The target is a double-stranded DNA-binding protein from Archaea. The site is a mostly helical surface with adjoining loops, where hydrophobic side chains lie among charged ones.

Target sequence: MSEDKPNDEEHELEKIRMKKMQALMEAKKRQEQAQNQVSSIYQKIEYVLRAVLSPDAYSHLNRLKENEQKVYNYIINELITPDVIQSIDYLVSVISQRGGVPRRIPRDVIIFLERQAKGIKGKIQVKRGDGDMMDLGSYLTKD

Starting minibinder, 80 residues: NPNKPVNLAESFEIGDRIVAELRDADLSLSQLMAEFKRRLEAAHRARGVNLTPEGWPELSAVFAEAHLQLLYAFFDRVMQ

Predicted structure:
């Protein structure tokens, strides 16, 4: 039985090739859309950081961005939590509608977070009156 | 429908109360926001509103406002 059709097999291979090309183009499009979303989120985070940080705090954070990436990432994740990223457009809108923030976060707060990120175990002292001190872990186990 | 819709005005009121409860806690900002999220979800669930990850966009403004308030509360404690 030989209705062997080189053209039929060639058309079926071409259909497969077309489907593979279409799938590749869709995957590339999704990758580009994801990359564009990431870039847009970074721009919004940058707007928020410029708005809420004092100039010297922002400068200090940028030095960490260039020189100590792990420390920078720790601080960013603390300042802009993953849950806030889902709400970043509203955060930008609130700051913009108010013409900024009532006061800017000083450099000392960035230095505090830097020390935490580096594992410098300066205790986060919980003021309980009367001079009692406890580390953060002990605090979290109390009522 | 099994789920009640979000009432944004009520959600802001709930959010404001939770912020007031949390602003003096000696927690990191990430811990404050995690606790805020848990309490916000629980308060909505008690009213028949089920907040899934896909449902968060309706409360984005509430969460953004709480984030700003708790950010400053946290930084005020660090500066003390």
């Amino acid at each position: 039985m030989s209705e062997d059709k080189p053209n039929d097999e060639e058309h079926e291979l071409e259909k497969i090739r077309m489907k593979k090309m279409q799938a590749l183009m869709e995957a590339k499009k999704r990758q580009e859309q994801a990359q564009n979303q990431v870039s847009s989120i970074y721009q919004k985070i940058e707007y928020v950081l410029r708005a809420v940080l004092s100039p010297d705090a922002y400068s200090h954070l940028n030095r960490l961005k260039e020189n100590e990436q792990k420390v920078y990432n720790y601080i960013i994740n603390e300042l802009i939590t993953p849950d806030v990223i889902q709400s970043i457009d509203y955060l930008v809108s609130v700051i913009s509608q108010r013409g900024g923030v009532p006061r800017r976060i000083p450099r000392d707060v960035i230095i505090f977070l830097e020390r935490q990120a580096k594992g410098i175990k300066g205790k986060i002292q919980v003021k309980r009156g009367d001079g009692d001190m406890m580390d953060l872990g002990s605090y979290l186990t109390k009522d | 429908n099994p789920n009640k819709p979000v009432n944004l005005a009520e959600s802001f009121e709930i959010g404001d109360r939770i912020v007031a409860e949390l602003r003096d806690a000696d927690l990191s900002l990430s811990q404050l926001m995690a606790e805020f999220k848990r309490r916000l979800e629980a308060a909505h669930r008690a009213r028949g509103v089920n907040l899934t990850p896909e449902g968060w966009p309706e409360l984005s403004a509430v969460f953004a406002e709480a984030h700003l308030q708790l950010l400053y509360a946290f930084f005020d404690r660090v500066m003390q």

The binder meets the site mainly through helix 3, with further contacts from helix 2. Nothing here is measured: structures and outcomes alike are computed predictions. Each mutant is built from and compared with the best design so far, called the reference.

## Mutant 1: D26N and F75W

Together, D26N and F75W likely disfavor complex formation. Binder loop position 26 makes no stable contact either way. On helix 3, tryptophan keeps the packing on target I105 and V109 and adds R103, but binder L29 loses its backbone hydrogen bond to target E78. Extra bulk may be responsible, though neither replacement is tested alone.

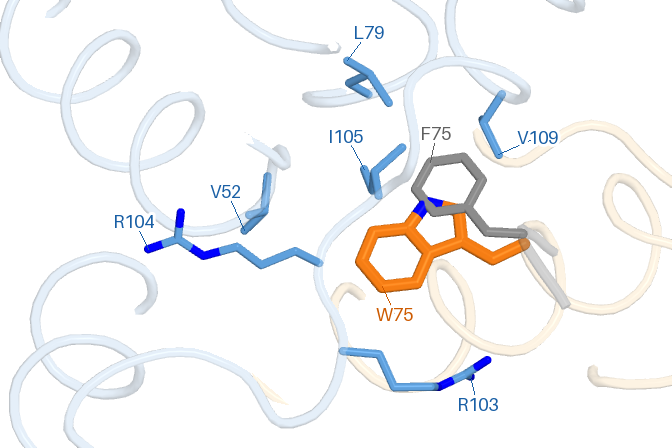
F75W, with the old side chain gray, the new one orange, and target residues including R103, I105 and V109 blue. In every panel, a dashed line is a polar contact in that particular model; the description keeps to bonds found in a majority of the models.

## Mutant 2: P57W

Against the target, P57W makes for an essentially unchanged binder in the prediction. This helix 3 proline only grazes target Y90, and tryptophan only grazes target Q86, suggesting a peripheral position. The reference stays.

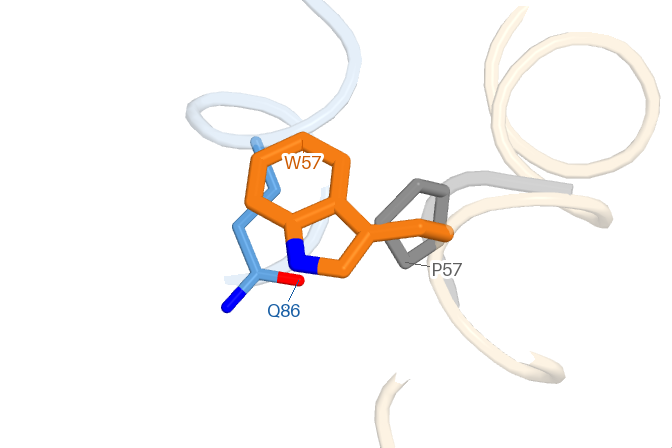
P57W beside target Q86.

## Mutant 3: K37Y

Consider K37Y, which is predicted to worsen binding. From helix 2, lysine lies against target D83 and forms a salt bridge with it. Tyrosine is uncharged and finds no lasting contact, so the missing charge pair is the likely cost.

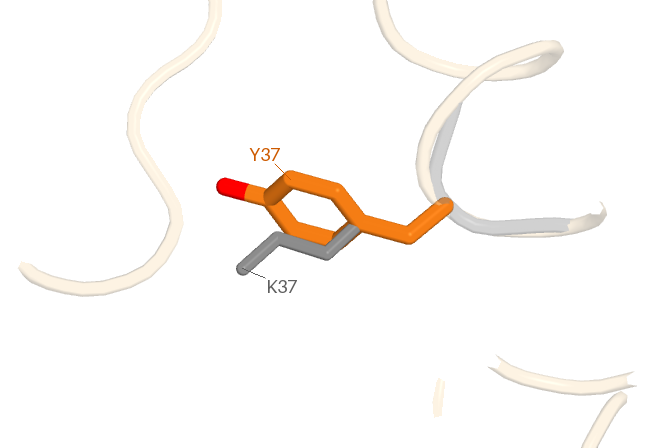
K37Y, with the old binder overlaid on the new pose and no target residue near enough to draw.

## Mutant 4: F74V

Next is F74V. Predicted call: reduces binding. The helix 3 phenylalanine rests on target F112 and L113, which valine seems too short to reach. Binder L29 and S30 also lose their hydrogen bonds to target E78, so the disturbance apparently spreads to helix 2.

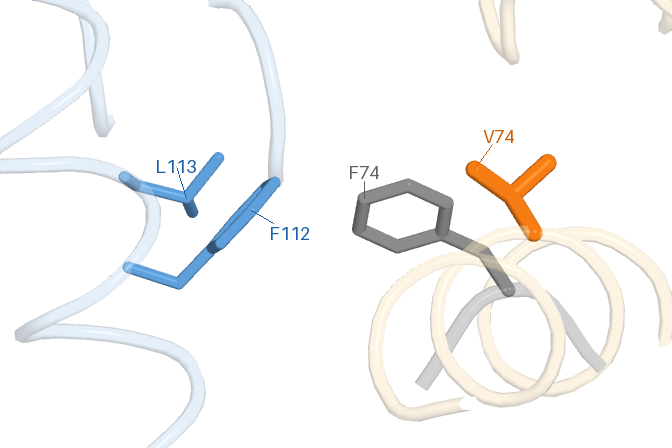
F74V with target F112 and L113.

## Mutant 5: Y72L and V78L

Introduced together, Y72L and V78L are a large setback for predicted binding. In the reference, binder Y72 touches target V101 and R103 and hydrogen-bonds to the R103 backbone, while binder V78 meets target V109 and F112. Leucine's side chain cannot hydrogen-bond, but the mutant has no reliable pose, and the blame cannot be divided between these helix 3 replacements.

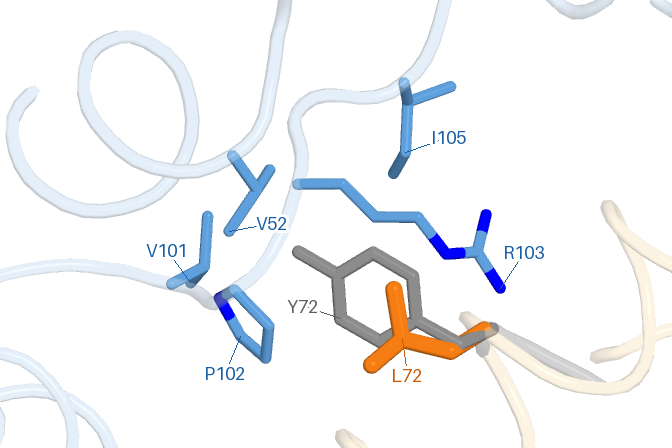
Y72L overlaid on the reference pose, near target V101, R103 and I105.

## Mutant 6: A64Y

A64Y likely disfavors complex formation, and strongly. Alanine's methyl group on helix 3 tucks against target Y90 and L91. The mutant cannot be placed with confidence, plausibly because the surfaces meet too closely here to admit a ring.

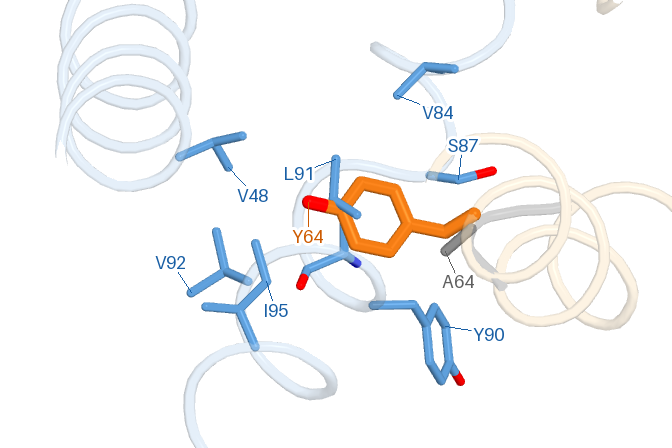
A64Y overlaid on the reference pose, among target residues including S87, Y90 and L91.

## Mutant 7: F75A

Against the target, F75A makes for a better predicted binder and becomes the reference. Alanine gives up target V109 but keeps I105, which binder Y72 now touches too. A small residue may let helix 3 settle more comfortably, consistent with the poorer result of the mutant carrying tryptophan here.

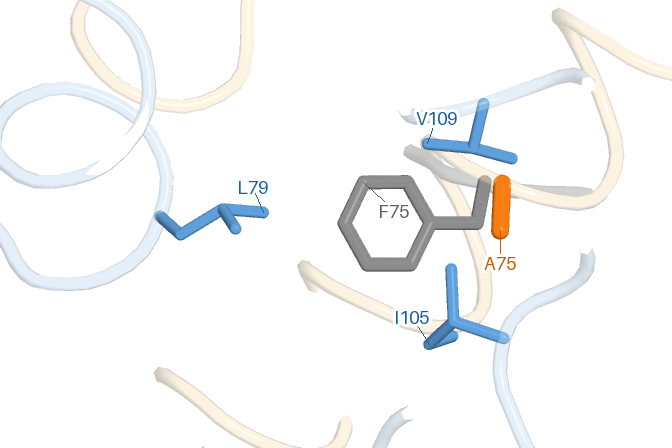
F75A with target L79, I105 and V109.

## Mutant 8: A61P

Consider A61P, which is expected to improve binding and is carried forward. In the reference, alanine only brushes target Y90, whereas proline, early in helix 3, sits against the aromatic ring. That nonpolar contact may outweigh the one lost between binder A75 and target I105.

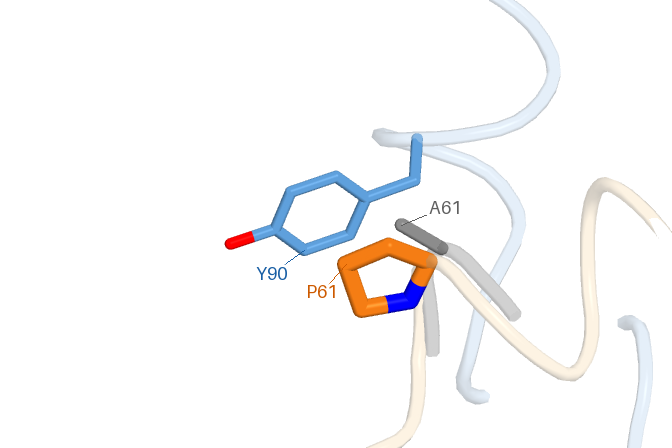
A61P beside target Y90.

## Mutant 9: P57K and Y72Q

Now P57K with Y72Q. Predicted call: enhances binding, so both are kept. Binder position 57 has no stable contact before or after. Glutamine 72 drops tyrosine's packing on target I105, keeps the hydrogen bond to the target R103 backbone and adds one to its side chain. Binder A75 regains target I105. The contacts point toward glutamine, but its effect is not isolated.

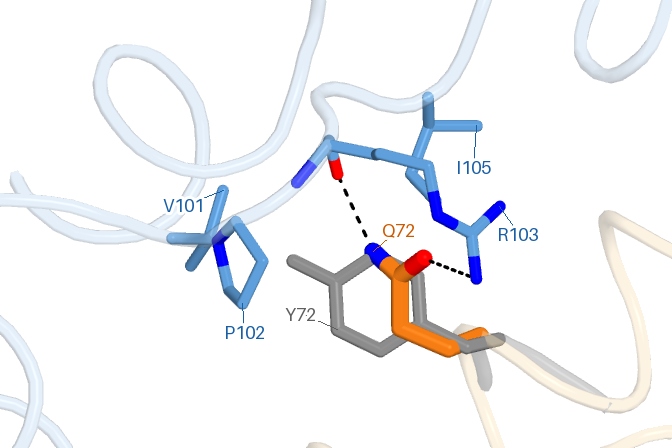
Y72Q with target V101, P102, R103 and I105.

## Mutant 10: D76P

Introduced into this binder, D76P is a setback for modelled binding. Aspartate's salt bridge with target R103 gives way to a glancing touch. Despite hydrogen bonds gained elsewhere, binder F74 loses target F112 and binder A75 loses target I105. Besides removing the charge, proline may distort this late turn of helix 3.

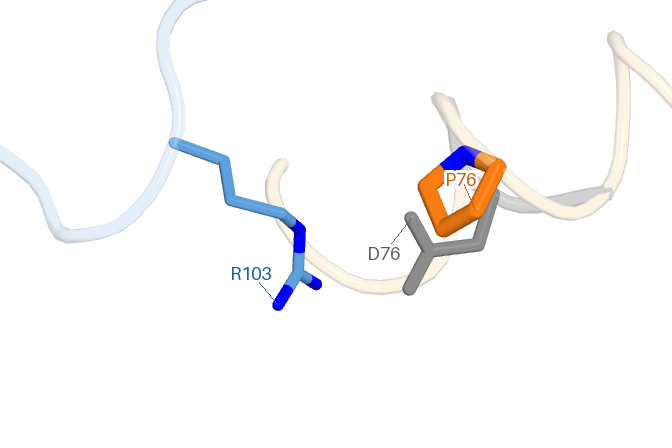
D76P beside target R103.

## Mutant 11: E65Y and L68Y

E65Y with L68Y likely disfavors complex formation. On helix 3, position 65 trades its salt bridge with target R98 for packing on target L91, I95, R98 and V101. Binder position 68 leaves target L91 and I95 for V48, V52, V84 and I105. Both tyrosines hydrogen-bond to the target backbone, but the pose changes, so these contacts may reflect a binder pushed into a poorer fit.

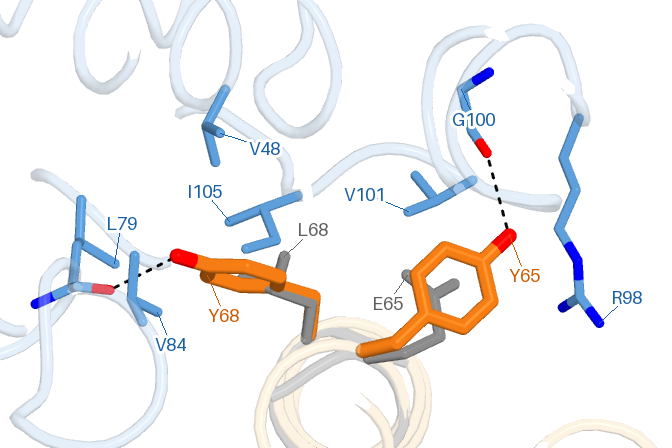
L68Y and E65Y, with the old binder overlaid on the new pose, near target L79, V84, R98 and V101.

## Mutant 12: L29F

Against the target, L29F makes for a binder predicted to be about the same, and it is not kept. Either helix 2 side chain covers target L79, apparently equally well. The mutant gains a backbone hydrogen bond to target E78, but leucine also makes that in the starting design.

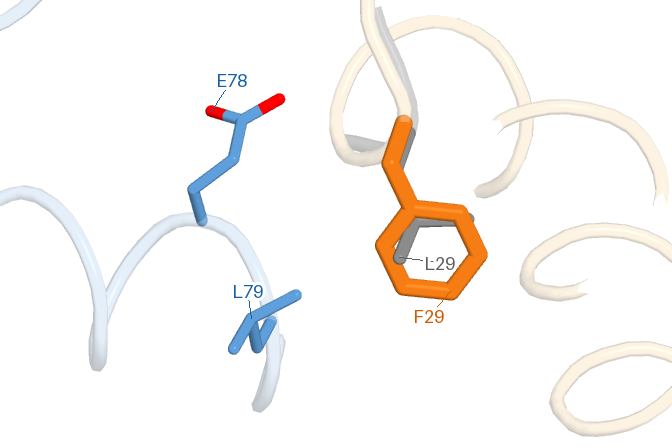
L29F with target E78 and L79.

## Mutant 13: K37R

Consider K37R, which is computed to leave binding roughly alone. Arginine preserves the salt bridge with target D83, though not lysine's packing. Set beside K37Y, this suggests that positive charge is what counts. The reference keeps lysine.

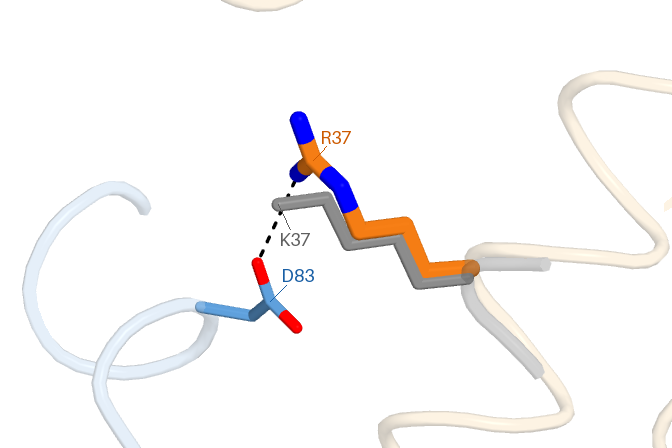
K37R beside target D83.

## Mutant 14: E65F

On to E65F. Predicted call: greatly reduces binding. Phenylalanine reaches target L91 and V101, but the salt bridge to target R98 disappears and the pose shifts. Both happen with tyrosine here too, suggesting that the charge pair helps position helix 3.

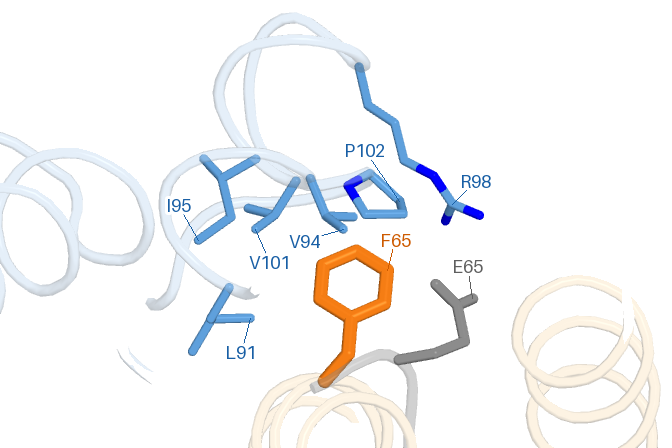
E65F among target residues including L91, R98 and V101.

## Mutant 15: V78W

Introduced into this binder, V78W is a setback for predicted binding. Tryptophan touches target V109 and F112 just as valine does, while binder F74 loses target L113. The larger ring finds no new partner and may crowd its neighbor one turn away.

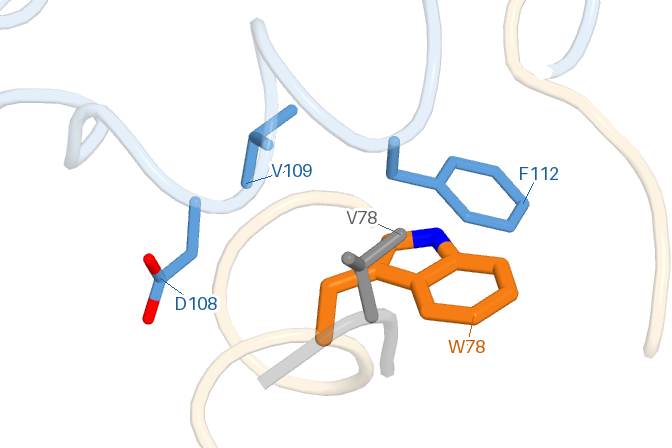
V78W with target D108, V109 and F112.

## Mutant 16: L29F and S60M

L29F with S60M likely leaves complex formation about unaffected, and neither is kept. Binder F29 behaves as before. On helix 3, methionine adds target Q86 to serine's contacts with target S87 and Y90, but a backbone hydrogen bond to S87 is lost. Gain and loss may cancel.

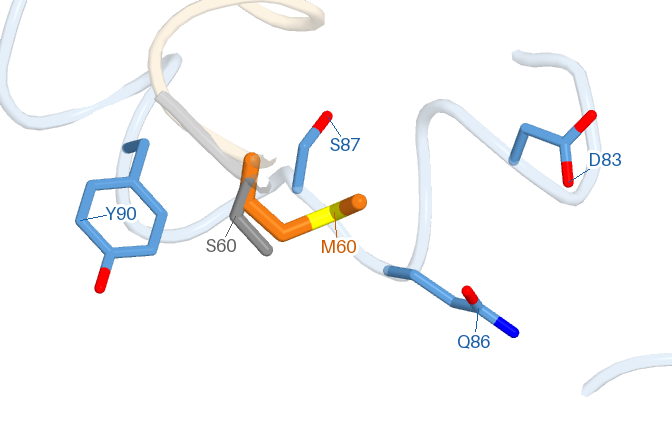
S60M with target D83, Q86, S87 and Y90.

## Mutant 17: H67Y

Against the target, H67Y makes for a better predicted binder and is kept. Like histidine, this helix 3 tyrosine hydrogen-bonds to the backbone of target L79 and lies against target V84. It also reaches target L91, so the longer side chain probably adds hydrophobic contact without sacrificing the polar one.

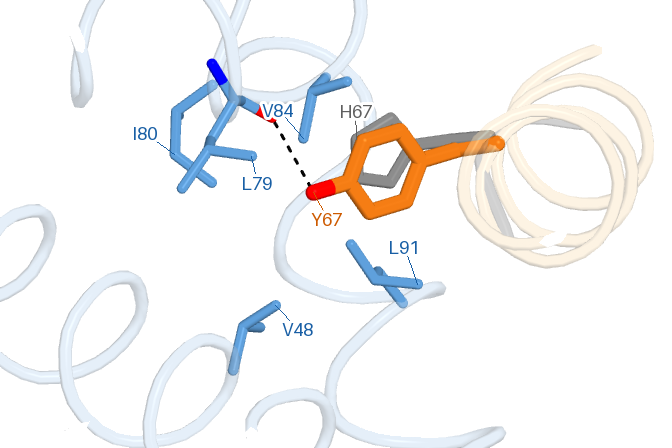
H67Y among target residues including L79, V84 and L91.

## The resulting design

The best design overall carries P57K, A61P, H67Y, Y72Q and F75A. It ranks far above the start, and its interface is predicted with confidence.

Final sequence: NPNKPVNLAESFEIGDRIVAELRDADLSLSQLMAEFKRRLEAAHRARGVNLTPEGWKELSPVFAEAYLQLLQAFADRVMQ

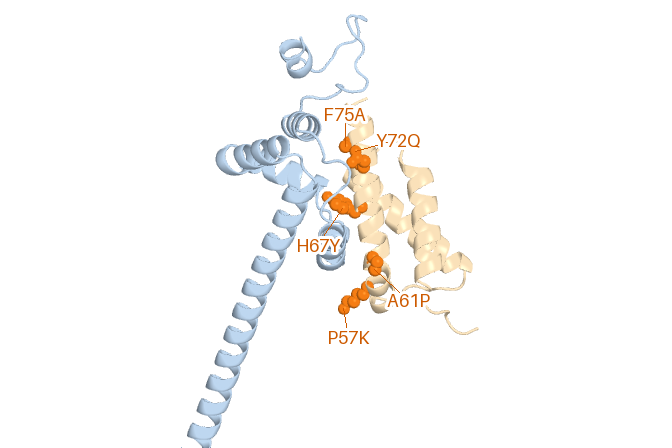
The final complex, with the target pale blue, the binder pale orange and side chains that differ from the start as orange spheres.

The predictions favor a hydrophobic face on helix 3 with carefully matched sizes. Binder P61 and a small A64 suit target Y90, and binder L68 covers target L91 and I95. Binder L71 and a small A75 meet target I105, while an aromatic F74, a compact V78 and M79 on the binder cover the patch around target V109 and F112. At binder position 67, a ring that also hydrogen-bonds does well.

Around that face, they favor complementary charges: a positive residue at binder 37 for target D83, and acids at binder 65 and 76 for target R98 and R103. Binder residues 28 to 30 hydrogen-bond to target E78. Binder Q72 fits beside target R103, although it is tested only with P57K and its hydrogen bonds are absent from the final model.

The predictions argue against breaking those salt bridges, shrinking binder F74, placing proline at 76, or putting large rings at 64, 75 or 78.